The target is the Peptidase S74 domain-containing protein from Thermofilum.

Target sequence: MGRATPSVREKYLQLLNELEAEFVELLRRERREAYIYVKKAWGEELGAVTNYPNPYLLGSLLLVSVLDLEWRLRELERRLRDLEDEVERISSG

Starting binder, an 88-residue minibinder: MSSDEKYDILFRALASQPDVDTPEDRRAFAEIALEAAREIGSERLYDELRDRAERLLGRAAAGEGVTFSDVFDALVDTGFRVLREEEQ

Modelled complex:
């Protein structure tokens, strides 16, 4: 039984295999470690990626990465503000 | 075993992840990480990963909102941190 056209999910898995075998191995260790987190974010939004009709799969994945990083930055800023407030509260006691 | 070989073993273990967040998947990921520590042969790596996983999985079993992402972040951070420290 042959395949007519791979699904977006199949294309995604093929892309991961290629990246991990041929690109990720060329990176220094810190970037290989970072890739694990990037891949996790891709998996978390894969439903949106598979339902968005975009022939440029890597573009959709990169957009997910940008969105994830923007949110993490905002969360870090919020946590920093919370810590600054807690430090001020302690030093006021 | 070389430092590069240890990193490769840990990377391959921790780069795997399920598509669905289930209690079984959280535990399975922890077991994959522990098996990598056994293959590497680092008792410290095994102990730190086990201790971190048991705390998180215990909290999940107690009804706390522990997700796969929580387990993933904790074990990936712990694993690579310990390997870096052992290299020094």
């Amino acid at each position: 039984m042959g395949r007519a056209t791979p699904s977006v999910r199949e294309k995604y898995l093929q892309l991961l295999n290629e990246l991990e075998a041929e690109f990720v191995e060329l990176l220094r260790r810190e970037r290989r470690e970072a890739y694990i987190y990037v891949k996790k974010a891709w998996g978390e939004e894969l439903g949106a990626v598979t339902n968005y009709p975009n022939p440029y799969l890597l573009g959709s994945l990169l957009l997910v990465s940008v969105l994830d990083l923007e949110w993490r930055l905002r969360e870090l800023e919020r946590r920093l503000r919370d810590l600054e407030d807690e430090v001020e509260r302690i030093s006021s006691g | 075993m070389s430092s590069d070989e240890k990193y490769d073993i840990l990377f391959r273990a921790l780069a795997s992840q399920p598509d669905v967040d289930t209690p079984e998947d959280r535990r399975a990921f922890a077991e994959i990480a522990l098996e990598a520590a056994r293959e590497i042969g680092s008792e410290r790596l095994y102990d730190e990963l086990r201790d971190r996983a048991e705390r998180l999985l215990g909290r999940a079993a107690a009804g706390e909102g522990v997700t796969f992402s929580d387990v993933f972040d904790a074990l990936v951070d712990t694993g690579f941190r310990v390997l870096r420290e052992e290299e020094q």

Every structure and every verdict on binding below is computed, drawn from a score of a modelled interface, and none has been measured.

## Mutant 1: A15V, V76L, F80I

This triple mutant, built on the starting design as the parent sequence, carries a large predicted loss, and the parent stays. In the parent, Ala15 on helix 1 makes a backbone hydrogen bond to the target's Lys39. On helix 4, Val76 packs against the target's Ile36 and Tyr37, while Phe80 covers Glu33 and Ile36. The model gives no reliable placement for the mutant, so its new contacts are unknown. All three mutations keep the side chains nonpolar, which suggests that size and shape matter here as well as greasiness. Which of the three does the harm cannot be told.

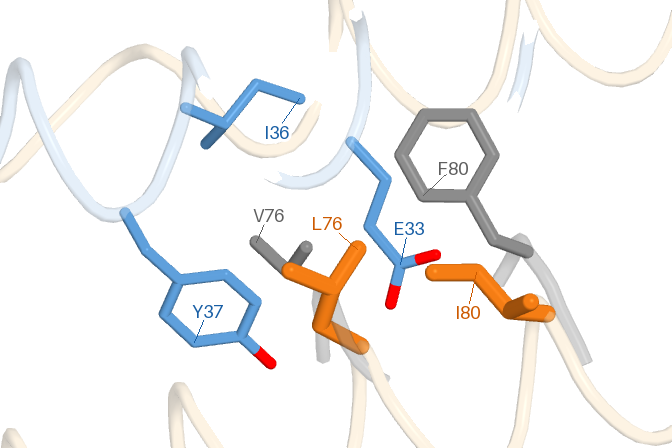
Gray side chains are the parent's, orange the mutant's and blue the target's: V76L and F80I beside Glu33, Ile36 and Tyr37. Each close-up shows one of several predicted models, with close polar atoms joined by dashes; the text counts only contacts that most of the models share.

## Mutant 2: F72Y, F80L

Computed binding goes down by a wide margin, and the parent sequence is unchanged. Phe72, on helix 4 of the binder, packs on Ile36, Tyr37 and Lys40 of the target; Phe80, further along the same helix, packs on Glu33 and Ile36. F72Y adds a hydroxyl to an aromatic ring, and F80L replaces a ring with a smaller branched chain. Losing aromatic surface at position 80 may contribute, but the mutant has no dependable modelled pose, and the two mutations are not separated.

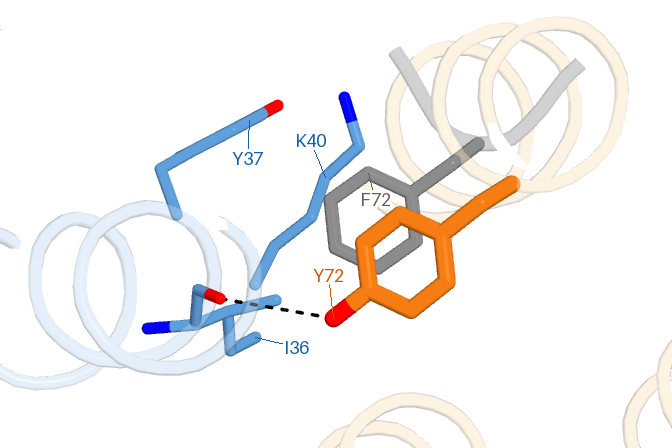
F72Y, shown with the target's Ile36, Tyr37 and Lys40.

## Mutant 3: Y7R, F11N

The pair is computed to be strongly unfavorable, so the parent sequence stands. Both residues lie on helix 1. Tyr7 packs on the target's Arg29, and Phe11 reaches Val24, Arg32, Tyr35 and Ile36. Y7R sets a positive charge where the target already has Arg29, and F11N trades a large aromatic ring for a small polar amide. Like charge at one position and lost nonpolar surface at the other are both plausible causes. The mutant's own interface is not modelled with confidence, so neither can be confirmed.

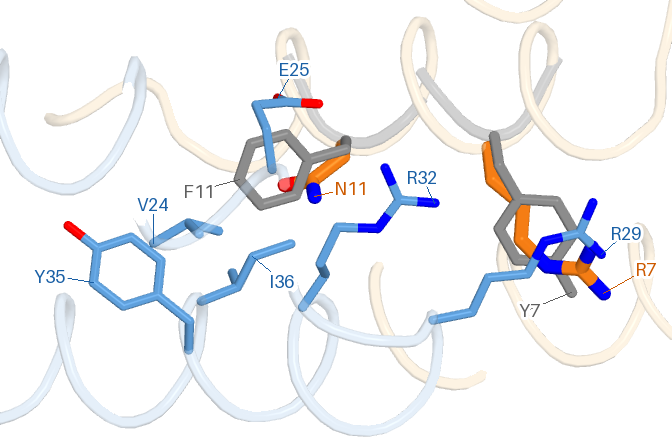
Y7R and F11N, laid onto the parent's pose, near Val24, Glu25, Arg29, Arg32, Tyr35 and Ile36 of the target.

## Mutant 4: D4S, D8N, R84F

This mutant scores far below the parent sequence, which is kept. Three salt bridges are at stake: binder Asp4 with target Arg29, binder Asp8 with target Arg32, and binder Arg84, on helix 4, with target Glu33. Serine, asparagine and phenylalanine are all uncharged, so none can form a salt bridge. Losing several charge pairs at once is a reasonable explanation for the predicted drop, though the model finds no trustworthy pose and the share of each mutation stays open.

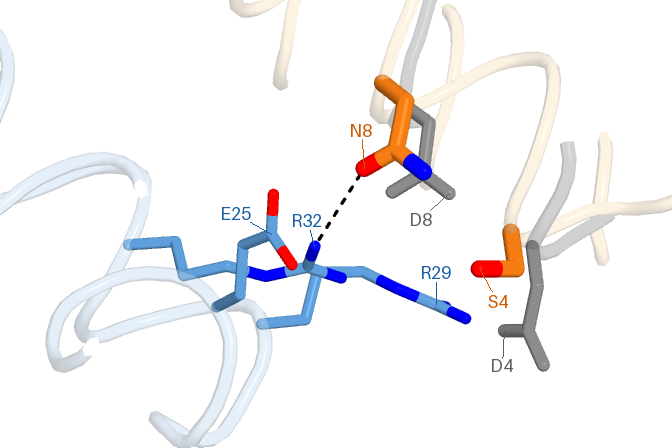
D4S and D8N, with the target's Glu25, Arg29 and Arg32.

## Mutant 5: S3D, S69T, F80M

The combination is predicted to be deleterious, a clear loss though not among the largest, and the parent sequence remains. Ser3, near the start of helix 1, hydrogen-bonds to the target's Arg29. Ser69 on helix 4 does the same with Lys40, and Phe80 packs on Glu33 and Ile36. An aspartate near Arg29 looks sensible on charge alone, so the loss may lie elsewhere, perhaps in replacing the Phe80 ring with a flexible methionine. Without a confident pose for the mutant, that is only a guess.

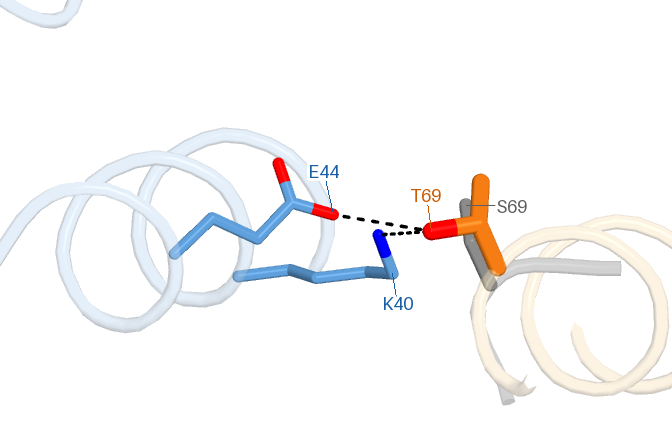
S69T, with Lys40 and Glu44 of the target.

## Mutant 6: S69W

Here a single mutation is tested by itself, and it brings a predicted loss of plain size; the parent sequence is retained. Ser69 is a small residue on helix 4 whose hydrogen bond to the target's Lys40 is part of the parent's modelled interface. Tryptophan is far bulkier, and the model no longer settles on a reliable arrangement. The likeliest reason is size: a side chain this large may not fit where serine sits. Because nothing else changes, the predicted cost belongs to S69W.

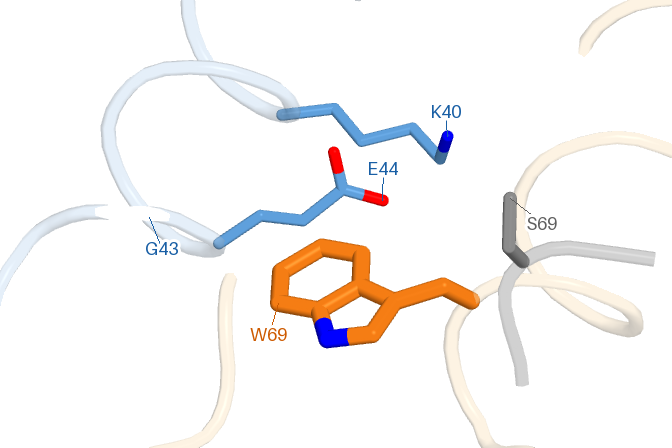
S69W, with the target's Lys40, Gly43 and Glu44.

## Mutant 7: F11H, Q17R

Computed binding falls plainly, and the parent sequence holds its place. This time the mutant's contacts can be read. Histidine at position 11 still packs on the target's Arg32 and Ile36, and its side chain gains a hydrogen bond to the backbone of Arg32, but the parent phenylalanine's contacts with Val24 and Tyr35 disappear. At position 17, also on helix 1, glutamine packs on Lys40, whereas arginine only grazes Lys39. The salt bridge between binder Asp19 and target Arg9 is lost too. The smaller, more polar ring at position 11 probably covers less nonpolar surface, and the new hydrogen bond does not appear to make up for it.

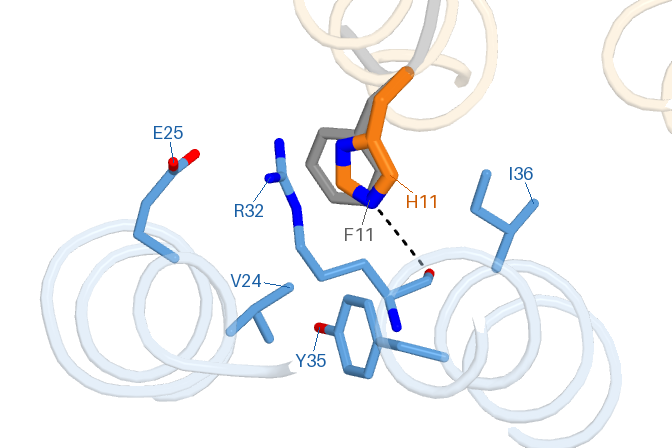
F11H, with Val24, Glu25, Arg32, Tyr35 and Ile36 of the target.

## Mutant 8: P18V, V20I, F72H

The triple mutant is predicted to be beneficial, a plain gain, and it becomes the new parent sequence. Position 18, on helix 1, has no steady target contact as either proline or valine. In the loop that follows, Val20 also touches nothing steadily, but Ile20 packs on the target's Glu44. On helix 4, His72 keeps all three of Phe72's partners: Ile36, Tyr37 and Lys40. Gln17 loses its packing on Lys40. The longer isoleucine reaching the target may explain part of the gain, but the three mutations arrive together and the credit cannot be divided.

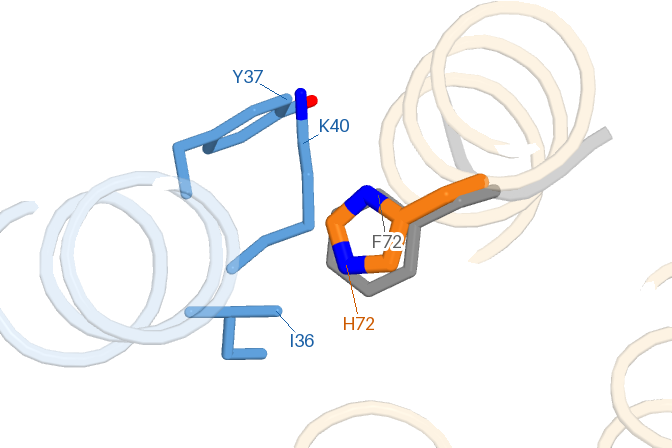
F72H, with the target's Ile36, Tyr37 and Lys40.

## Mutant 9: S3Y, Q17A

The double mutant is computed to be neutral, so the parent sequence is not replaced. Ser3's hydrogen bond to the target's Arg29 gives way to a faint touch from Tyr3. Gln17 has only light contacts with Tyr12, Leu16 and Lys39, and Ala17 keeps just the one with Lys39. Elsewhere, Tyr7 of the binder gains packing on Glu33, while Phe11 loses Tyr35 and Glu87 loses its salt bridge with Arg29. Small gains and losses may roughly cancel. Little was resting on Gln17's side chain, which fits the absence of a clear penalty.

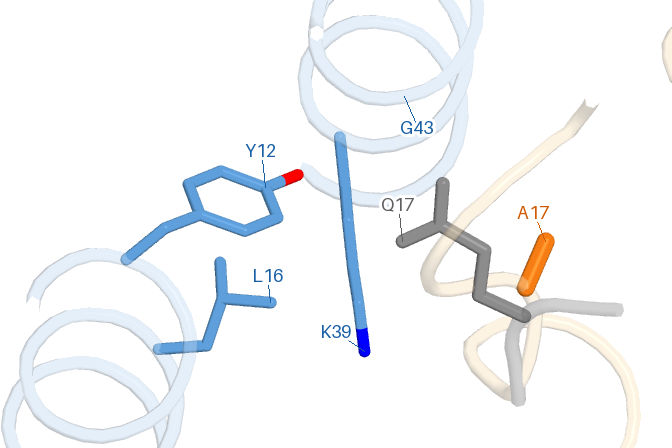
Q17A, with Tyr12, Leu16, Lys39 and Gly43 of the target.

## Mutant 10: E87L

Alone, this mutation leaves predicted binding about where it was, and the parent sequence carries on. Glu87, near the end of helix 4, forms a salt bridge with the target's Arg29. Leucine has no charge to offer and finds no steady partner, and the hydrogen bond from binder Ser3 to the same arginine vanishes as well. Since the score hardly moves, the Glu87 salt bridge seems to contribute little; Arg29 still has an acidic partner nearby in the binder's Asp4.

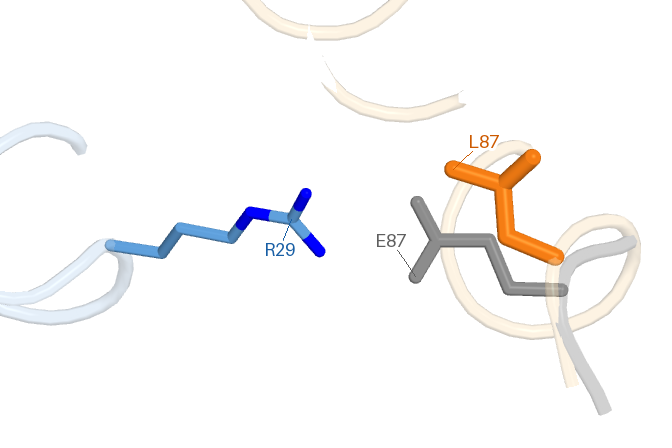
E87L, with the target's Arg29.

## Mutant 11: A15L, D73Y, V76Q

A large predicted loss follows from this set, and the parent sequence stays. Ala15 packs on the target's Ile36 and makes its backbone hydrogen bond to Lys39. Asp73 on helix 4 packs on Tyr37 and pairs its charge with both Lys40 and Arg72. Val76 packs on Ile36 and Tyr37. D73Y removes a negative charge that faces two positive residues, and V76Q puts a polar amide against nonpolar surface. Either could hurt, but the model yields no confident pose to choose between them, or to clear A15L.

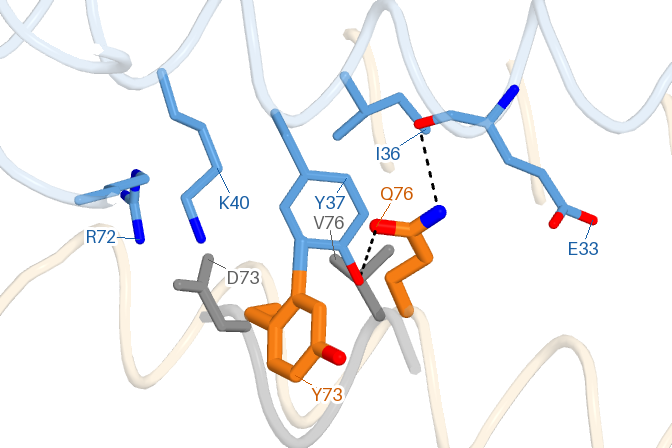
D73Y and V76Q, with Glu33, Ile36, Tyr37, Lys40 and Arg72 of the target.

## Mutant 12: Q17R, H72F, R84N

This mutant scores far below the parent sequence, which is unchanged. H72F restores the starting design's phenylalanine, at a position that packs on the target's Ile36, Tyr37 and Lys40. Q17R brings a positive charge close to Lys39, and R84N gives up the salt bridge between binder Arg84 and target Glu33. Unfavorable charge changes at positions 17 and 84 offer a plausible reason. No reliable pose is available, so the result does not show that phenylalanine at 72 is harmful in itself.

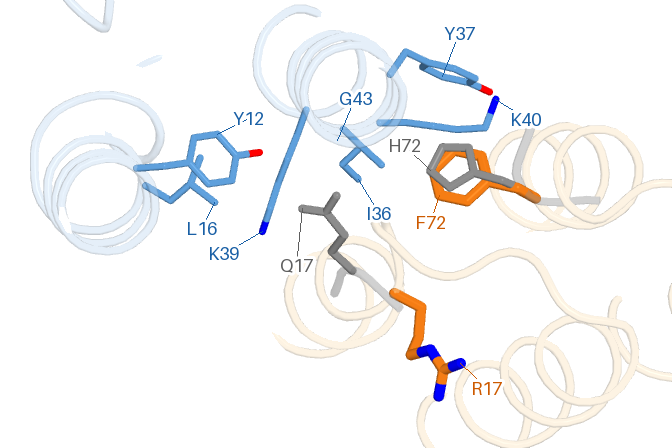
Q17R and H72F, with the target's Tyr12, Leu16, Ile36, Tyr37, Lys39, Lys40 and Gly43.

## Mutant 13: A15K, E24R

The pair brings a predicted gain of plain size and is carried forward as the new parent sequence. Lys15 forms a salt bridge with the target's Glu20 and packs on it, while keeping the backbone hydrogen bond to Lys39. It gives up Ala15's packing on Ile36 and sits near the like charge of Lys39. In the loop, Glu24 had no steady contact; Arg24 packs on Gly43 and hydrogen-bonds to its backbone through the side chain. Ile20 exchanges Glu44 for Arg9 and Leu46. New polar and charged contacts probably outweigh the nearby like charge, though the two mutations are not tested apart.

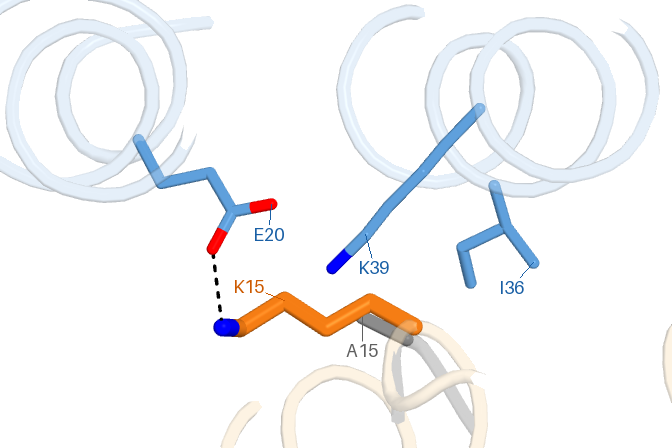
A15K, with Glu20, Ile36 and Lys39 of the target.

## Mutant 14: Q17G

This single mutation is computed to be favorable, a plain gain, and it enters the parent sequence. Gln17 packs on the target's Lys39; glycine has no side chain and makes no steady contact. Its neighbors do more instead: binder Leu14 now packs on Ile36, and Lys15 packs on Tyr35 and Lys39, though Lys15's backbone hydrogen bond to Lys39 is lost. Glycine usually weakens a helix, so the gain is not obvious in advance. One inference is that removing bulk lets the residues beside it settle more closely against the target.

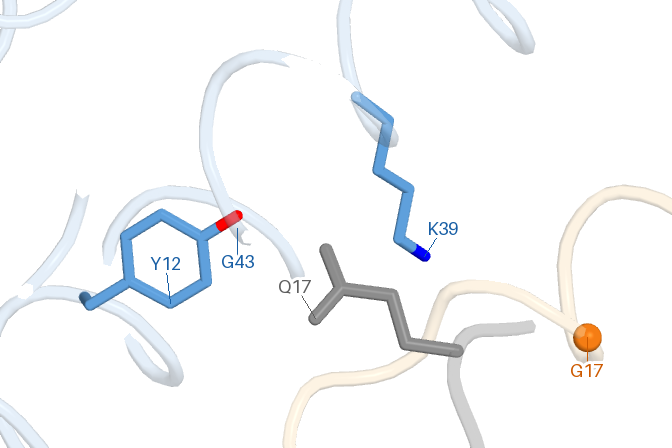
Q17G, with the target's Tyr12, Lys39 and Gly43.

## Mutant 15: R12Q, D77S

Predicted binding is essentially level, and the parent sequence stays. On helix 1, Arg12 and its glutamine replacement both make only marginal contact with the target's Glu25. On helix 4, residue 77 hydrogen-bonds to Tyr37 through its own backbone, so the bond survives the change from aspartate to serine. Other contacts do go: Asp8 with Arg32, Leu14 with Ile36, and Lys15 with Glu25. The contacts do not explain why these losses leave the score flat.

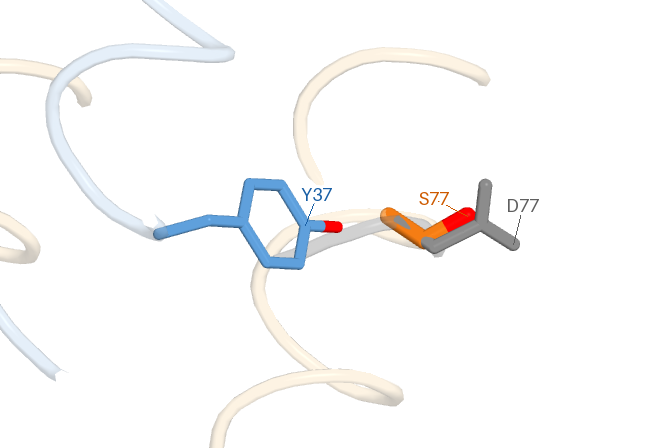
D77S, with Tyr37 of the target.

## Mutant 16: D4Y, I20M

The double mutant is predicted to be strongly deleterious, and the parent sequence is kept. Asp4 forms a salt bridge with the target's Arg29, and Ile20 packs on Arg9, Tyr12, Leu13 and Leu46. Tyrosine cannot supply the negative charge, which may account for some of the loss. Methionine is nonpolar like isoleucine but more flexible. The mutant has no confident pose of its own, and the two effects remain entangled.

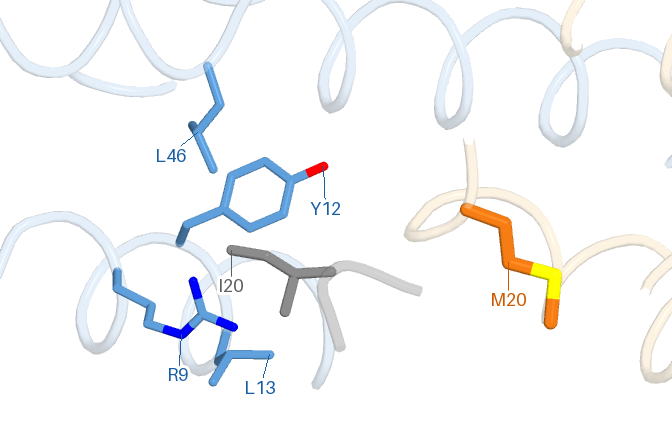
I20M, laid onto the parent's pose, with the target's Arg9, Tyr12, Leu13 and Leu46.

## What this target asks of a binder

The best design is the Q17G mutant, which also carries A15K, P18V, V20I, E24R and F72H. It is predicted to bind far better than the starting design.

Final sequence: MSSDEKYDILFRALKSGVDIDTPRDRRAFAEIALEAAREIGSERLYDELRDRAERLLGRAAAGEGVTFSDVHDALVDTGFRVLREEEQ

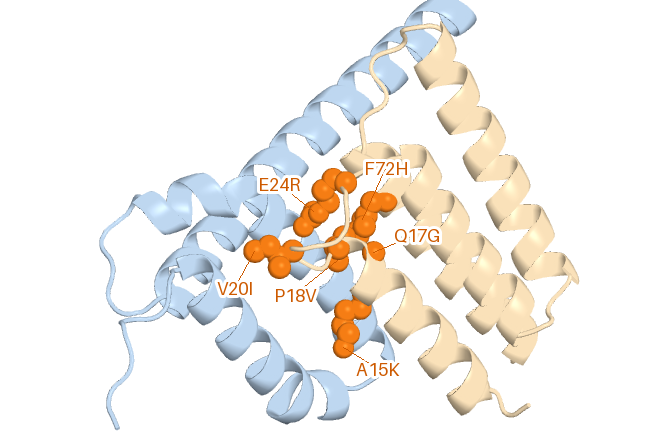
The whole modelled complex, target pale blue and binder pale orange, with the side chains that differ from the starting design as orange spheres.

The predictions favor a binder that lays two helices across the target and matches its charges. On helix 1, acids at positions 4 and 8 face Arg29 and Arg32, and Phe11 supplies nonpolar bulk; every replacement tried at these three sits in a losing mutant, though always in company. Lysine at 15 suits nearby Glu20 and Glu25. Position 17 is best left without a side chain, and arginine there appears only in losing mutants. In the loop, isoleucine at 20 and arginine at 24 are favored, each from a combined mutant.

On helix 4, position 69 should stay small, since tryptophan alone is costly. Phe80, Val76, Asp73 and Arg84 look worth keeping, with the doubt that none was changed alone. Histidine serves at 72, but its advantage over phenylalanine is not isolated. Glu87 can be replaced at little predicted cost. What to avoid is positive charge beside the target's arginines and lysines without an acid in reach, and the loss of several salt bridges at once.